# Mutational series of a minibinder against Serratia YmgB/AriR

Target, the biofilm development protein YmgB/AriR from Serratia: MIDYSLYGLDNKDVELYREQIYNLVGKSVVQVLSSSKPITKQNILAYLIKEVERQPEDYCQKLHRAAIEVIGVSGR

Starting design, a 90-residue minibinder: SRTLLERLQALVRERERLSVRVLIRQMSHLVRAFHDDGATAPDEEAEEMIRLIREVVAEAPPEERAEAERALREMEAMAEEMQRRWRRAQ

Predicted starting complex, target first:
Amino acid sequence: MIDYSLYGLDNKDVELYREQIYNLVGKSVVQVLSSSKPITKQNILAYLIKEVERQPEDYCQKLHRAAIEVIGVSGR
Amino acid sequence: SRTLLERLQALVRERERLSVRVLIRQMSHLVRAFHDDGATAPDEEAEEMIRLIREVVAEAPPEERAEAERALREMEAMAEEMQRRWRRAQ
Repeated sequence: MIDYSLYGLDNKDVELYREQIYNLVGKSVVQVLSSSKPITKQNILAYLIKEVERQPEDYCQKLHRAAIEVIGVSGR
Repeated sequence: SRTLLERLQALVRERERLSVRVLIRQMSHLVRAFHDDGATAPDEEAEEMIRLIREVVAEAPPEERAEAERALREMEAMAEEMQRRWRRAQ
């Protein structure tokens, strides 16, 4: 279970964050494929880390950092 | 394309926006992802990655130290494996 408060997000809103994180992951997959790279945790994480700095809003930055955690723990 | 070391350096530049605990977790996720994909690292890059990870772990507050040290050992082992892979490929 991810503790969203570590990312400055409210644990009461998990269902909302999950949906938004899945959308971010979907975008990352499209971007990785567009760069002619294989879909791997390495490439998805690299994309998300780069994207944090590009986010114009504090909420979007927090959500991307949470998405990095979600992908990082997945598949173990 | 950027190396794992360069990506870890970029993540560490975010340290003012992340707790030490979160920074260590995110570094660990990245190292593991590269390792599991068969990444290699020349001697000097592996050594610098380990130095960087140790620097971050050293900042962990006492209540987080056991977790941070476990993460350090895991990341060191993976960096050393990447170094061994590189040496074999020479």

The target site is largely helical, with nonpolar Ala46, Ile49, Val52 and Ile68 lying among charged residues such as Lys50, Arg65, Glu69 and Arg76. Binder helix 1 meets target Ala46, Ile49 and Arg65, while helix 2 runs from target Tyr7 past Glu69 to Gln42. All structures and binding outcomes here are computational estimates, and none has been measured.

## Arg7Met, Gln26Ser, Asp37Asn

Arg7Met, Gln26Ser and Asp37Asn are predicted to impair binding relative to the starting design, which remains the running best. The mutant cannot be placed reliably on the target. Serine may be too short to replace binder Gln26, which touches target Ile68 and hydrogen-bonds to Tyr7 and the Arg65 backbone.

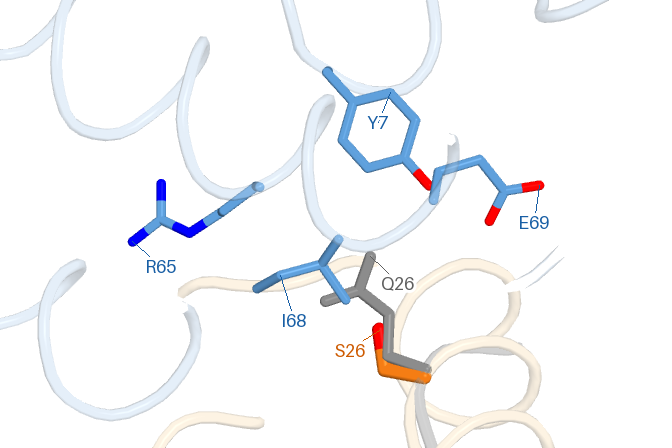
Gln26Ser overlaid on the earlier pose, with the old side chain gray, the new one orange, and target Tyr7, Arg65 and Ile68 blue. Here and below, any dashes link polar atoms that lie close in one sampled model; the text goes by what most predictions agree on, which may be fewer bonds.

## Arg2Pro, Glu14Gln, Arg17Lys

With Arg2Pro, Glu14Gln and Arg17Lys, predicted binding comes out far stronger, and this mutant becomes the running best. Binder position 14 trades its salt bridge with target Arg65 for a hydrogen bond and adds packing against Val52. Binder Lys17 still rests on target Arg65, and Pro2 only grazes the target. The added packing may help, but no mutation is tested alone.

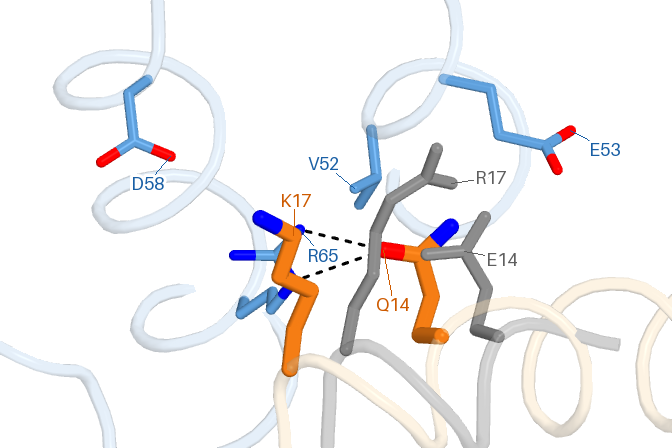
Glu14Gln and Arg17Lys beside target Val52, Glu53, Asp58 and Arg65.

## Lys17His, Leu30Lys, Phe34Lys

In this model, Lys17His, Leu30Lys and Phe34Lys appear to leave the binder far worse at binding. No dependable complex emerges. Binder Leu30 and Phe34 lie against target Ile49 and Gln42 respectively, so the lysines probably put charge where it is costly to bury.

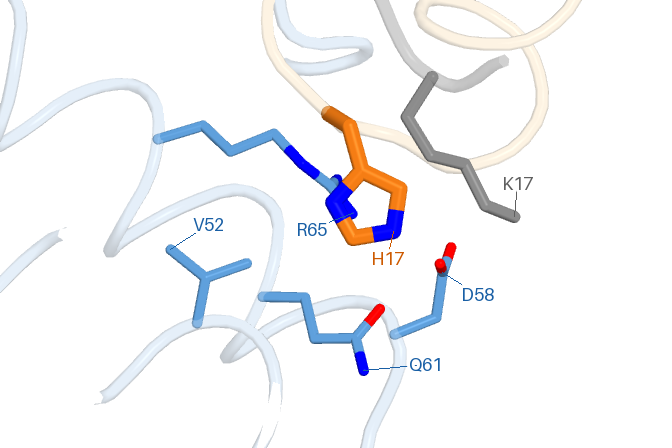
Lys17His overlaid on the earlier pose, near target Asp58, Gln61 and Arg65.

## Arg7Leu, Leu18Met

For Arg7Leu with Leu18Met, the takeaway is that predicted binding improves, and both are carried forward. Binder position 7 gives up a hydrogen bond to the target Ala46 backbone and now packs against Ala46 and Ile49, a nonpolar patch that plausibly suits leucine. In the binder's loop, Met18 retains contact with target Arg65 but not Tyr7.

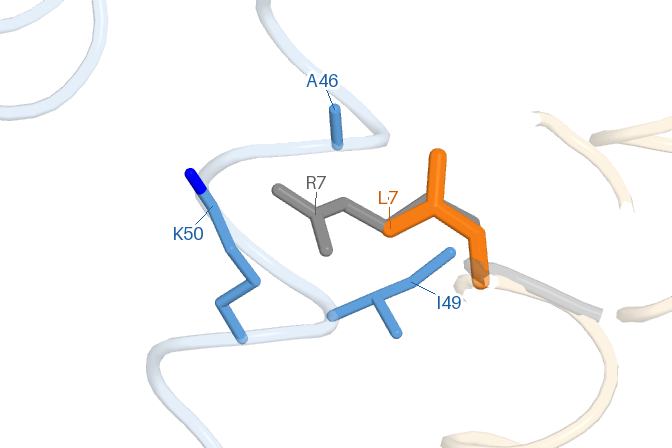
Arg7Leu beside target Ala46, Ile49 and Lys50.

## Leu11His, Gln14Phe, Leu30Met, Arg32Lys

Against the running best, the Leu11His, Gln14Phe, Leu30Met and Arg32Lys mutant loses heavily on predicted affinity. Polar His11 only brushes target Ile49, where leucine packed, and Phe14 moves to target Glu53, abandoning Val52 and the Arg65 hydrogen bond. Either loss could matter, whereas Met30 preserves its contact with target Ile49.

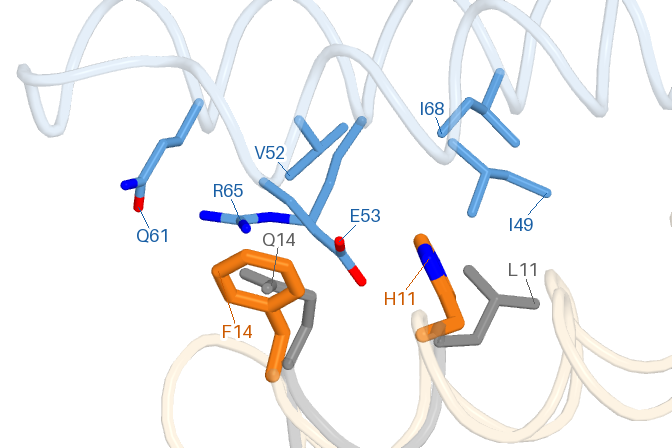
Gln14Phe and Leu11His beside target Ile49, Val52, Glu53 and Arg65.

## Gln14Phe, Leu30Arg, Phe34Leu, Asp37Asn

Gln14Phe, Leu30Arg, Phe34Leu and Asp37Asn read as a large loss in computed affinity. The binding geometry is uncertain. Phenylalanine cannot supply glutamine's hydrogen bond to target Arg65, and binder Arg30 would bring charge up against target Ile49.

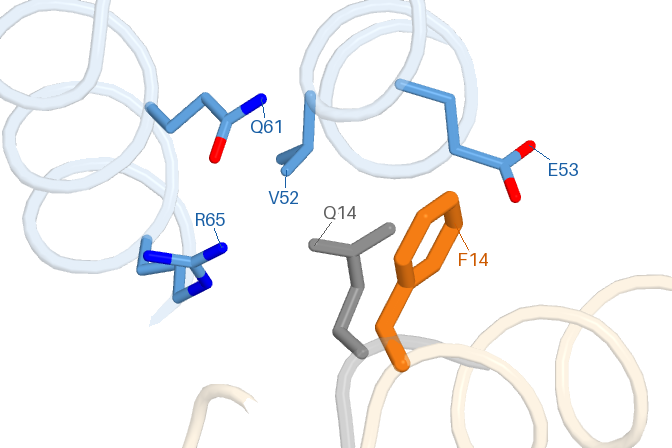
Gln14Phe overlaid on the earlier pose, near target Val52, Glu53 and Arg65.

## Met18Glu, Gln26Phe, Arg32His, Ala33Tyr

Met18Glu, Gln26Phe, Arg32His and Ala33Tyr are expected to impair binding severely. Without a trustworthy structure, crowding is only a possible cause: aromatic rings replace glutamine next to target Ile68 and a small alanine next to target Lys41.

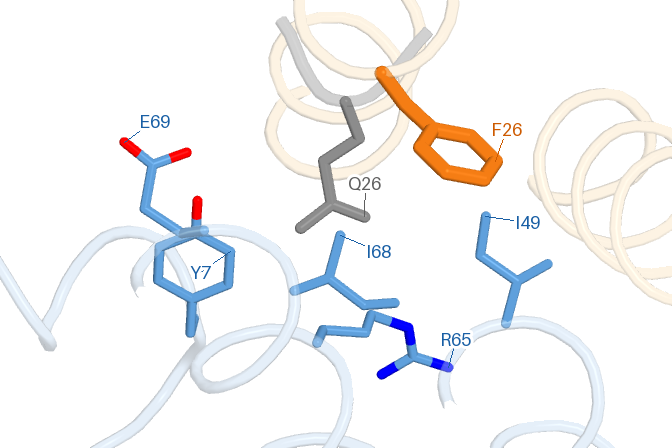
Gln26Phe overlaid on the earlier pose, near target Tyr7, Arg65 and Ile68.

## Leu7Trp, Leu11Ile, Lys17Asp, Gln26Glu

With Leu7Trp, Leu11Ile, Lys17Asp and Gln26Glu, modelled binding comes out far weaker than for the running best. Binder Trp7 and Ile11 both still reach target Ile49, and Glu26 gains a salt bridge to target Arg65. However, position 17 loses its hydrogen bond to target Gln61, and the binder's N-terminus releases target Lys37 and Lys50. These losses may outweigh the new charge pair.

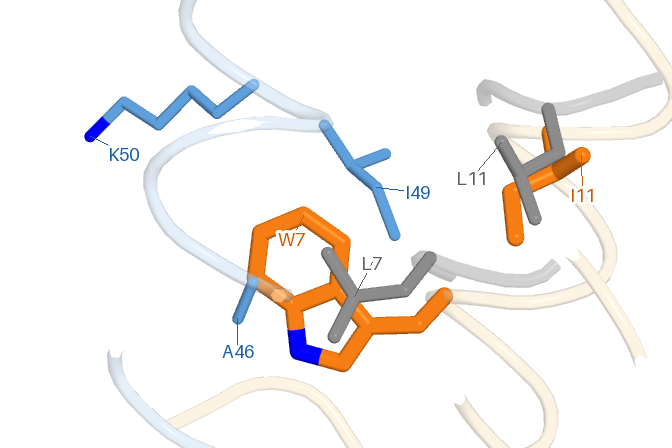
Leu7Trp and Leu11Ile beside target Ala46, Ile49 and Lys50.

## Gln14Leu, Arg65Ala

In this model, Gln14Leu and Arg65Ala appear to make binding much worse. Leu14 keeps the packing against target Val52 but cannot hydrogen-bond to target Arg65, suggesting that glutamine's amide matters. The binder's own Arg65, in helix 4, has no stable target contact, although its replacement could act indirectly.

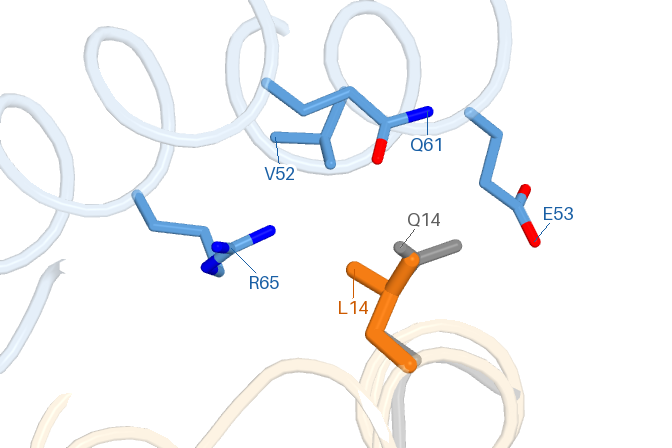
Gln14Leu beside target Val52, Glu53, Gln61 and Arg65.

## Leu7Phe, Leu11Phe, Met18Arg, Arg32Tyr

For Leu7Phe, Leu11Phe, Met18Arg and Arg32Tyr, predicted binding deteriorates sharply. The new contacts cannot be assigned with confidence. Two rings may overfill the space the leucines occupy around target Ile49, and binder Arg18 would face a like charge in target Arg65.

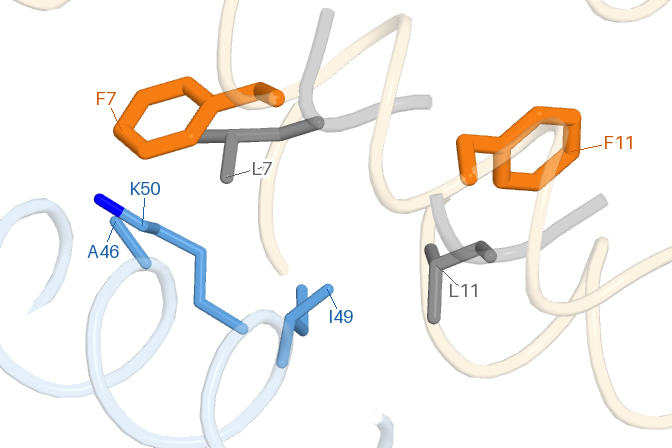
Leu7Phe and Leu11Phe beside target Ala46, Ile49 and Lys50.

## Ser1Thr, Ala10Asp, Val22Phe

Against the running best, the Ser1Thr, Ala10Asp and Val22Phe mutant loses by a wide margin on computed affinity. Thr1 drops the hydrogen bond to target Lys37. Asp10 pairs with target Lys50 but approaches the like-charged Glu53. Phe22 extends from target Tyr7 to Arg65, while binder His29 leaves target Val73. These mixed changes point to no single cause.

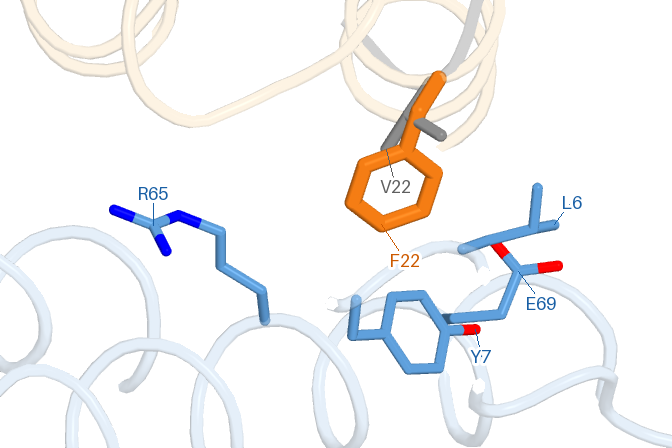
Val22Phe beside target Leu6, Tyr7, Arg65 and Glu69.

## Met18Phe, Arg32Gln

Met18Phe with Arg32Gln reads as a loss in predicted affinity. Phe18 lies on target Arg65 as methionine did, Gln32 removes a positive charge near target Arg76, and binder Gln26 regains its hydrogen bond to target Tyr7. The contacts do not explain the decline.

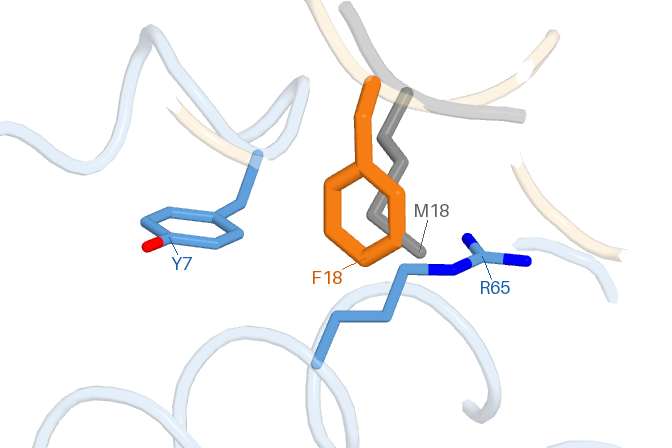
Met18Phe beside target Tyr7 and Arg65.

## Leu7Ile, Leu11Ile, Arg25Trp, Arg32Lys

Leu7Ile, Leu11Ile, Arg25Trp and Arg32Lys are predicted to impair binding greatly. The mutant finds no well-defined placement. Tryptophan cannot maintain binder Arg25's salt bridge to target Glu69, and the beta-branched isoleucines may fit target Ile49 less well than leucines.

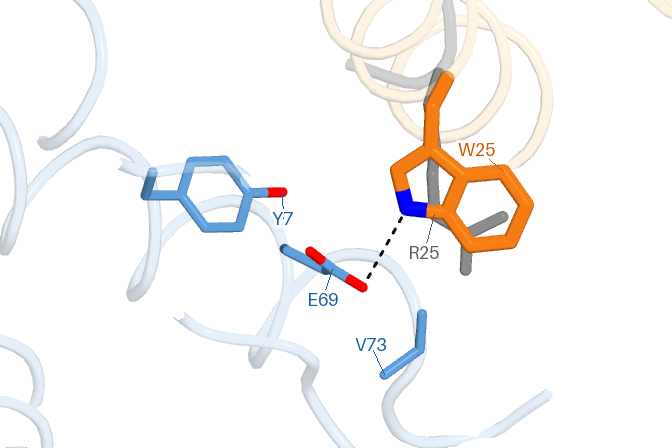
Arg25Trp beside target Tyr7, Glu69 and Val73.

## Lys17Asn, His29Ala

With Lys17Asn and His29Ala, computed binding comes out much weaker than for the running best. Binder His29 hydrogen-bonds to target Glu69 and Arg76 and covers Gly72 and Val73, whereas alanine reaches only Gly72. Asn17 lacks lysine's hydrogen bond to target Gln61, and binder Gln14 loses its bond to target Arg65. Both mutations plausibly contribute.

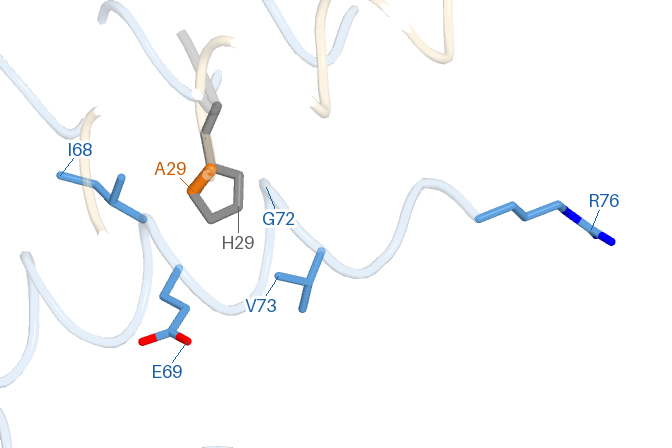
His29Ala beside target Glu69, Gly72, Val73 and Arg76.

## Gln26Leu, Leu30Ala, Arg32Asp, Arg88Ala

In this model, Gln26Leu, Leu30Ala, Arg32Asp and Arg88Ala appear to leave the binder better at binding, making this mutant the running best. Leu26 exchanges a hydrogen bond to the target backbone for broad packing against Tyr7, Arg65, Ile68 and Glu69. Asp32 turns a like-charge approach to target Arg76 into a salt bridge. Together these probably outweigh Ala30's reduced contact with target Ile49. Binder position 88, in helix 4, stays off the interface.

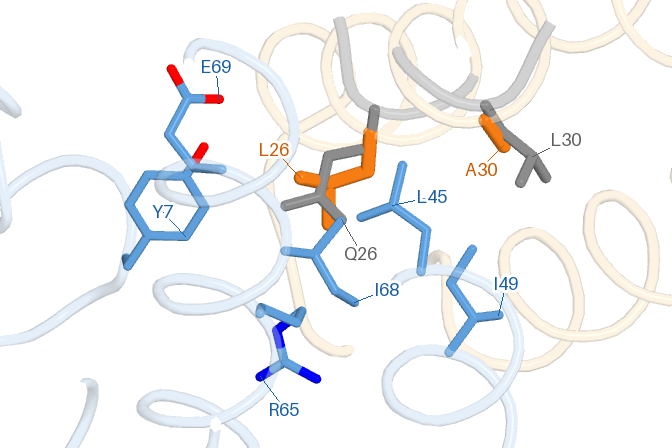
Gln26Leu and Leu30Ala beside target Tyr7, Leu45, Ile49, Arg65 and Ile68.

## Leu7Ile, Leu26Arg, Asp32Gly

For Leu7Ile, Leu26Arg and Asp32Gly, the takeaway is a steep fall in predicted binding. No convincing complex results. Glycine forfeits the salt bridge to target Arg76, and binder Arg26 would place a positive charge beside target Arg65, where leucine packed.

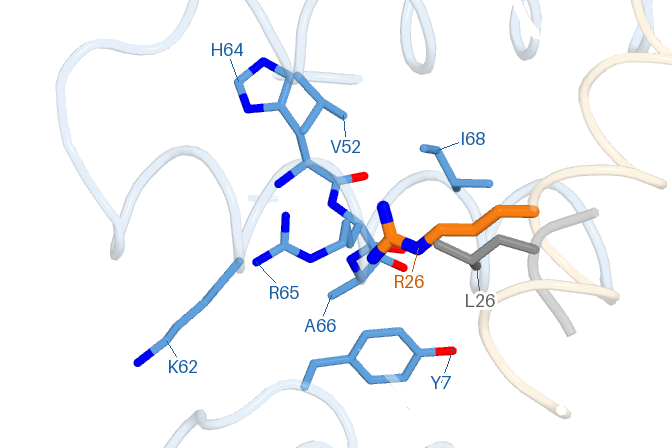
Leu26Arg overlaid on the earlier pose, near target Tyr7, Arg65 and Ile68.

## The best design and what the target favors

The best design combines Arg2Pro, Arg7Leu, Glu14Gln, Arg17Lys, Leu18Met, Gln26Leu, Leu30Ala, Arg32Asp and Arg88Ala. Its interface is confidently modelled, and its predicted binding is far stronger than that of the starting design.

Final sequence: SPTLLELLQALVRQREKMSVRVLIRLMSHAVDAFHDDGATAPDEEAEEMIRLIREVVAEAPPEERAEAERALREMEAMAEEMQRRWRAAQ

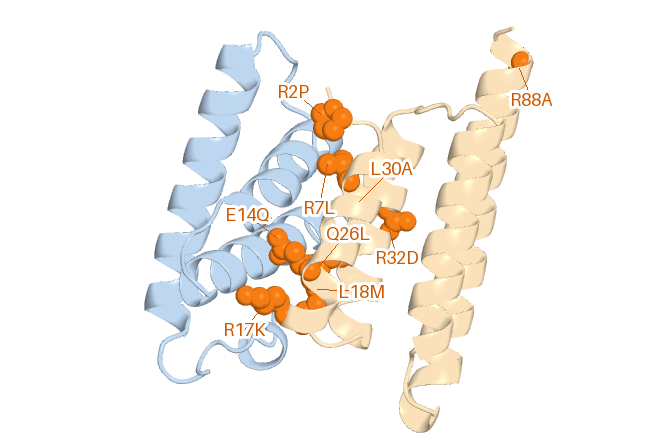
The final complex, with the target pale blue, the binder pale orange, and side chains that differ from the start as orange spheres.

Because the mutations come in groups, preferences at single positions are inferences. On binder helix 1, the predictions favor leucines at 7 and 11 against target Ile49, and glutamine at 14 to pack against target Val52 while hydrogen-bonding to Arg65. They also favor lysine at 17, which pairs with target Asp58 in the final complex, followed by methionine at 18.

On helix 2, they favor valine at 22 and leucine at 26 against target Tyr7, and histidine at 29 across target Glu69, Gly72 and Val73. Complementary charges complete the surface: arginine at 25 for target Glu69, and aspartates at 32 and 36 for target Arg76. Binder Ala33 meets target Lys41, and binder Phe34 and Asp37 meet target Gln42.

The predictions disfavor mutants with aromatic or beta-branched residues at binder positions 7 and 11, nonpolar residues at 14, charge or an aromatic ring at 26, positive charge at 30, or a truncated side chain at 29.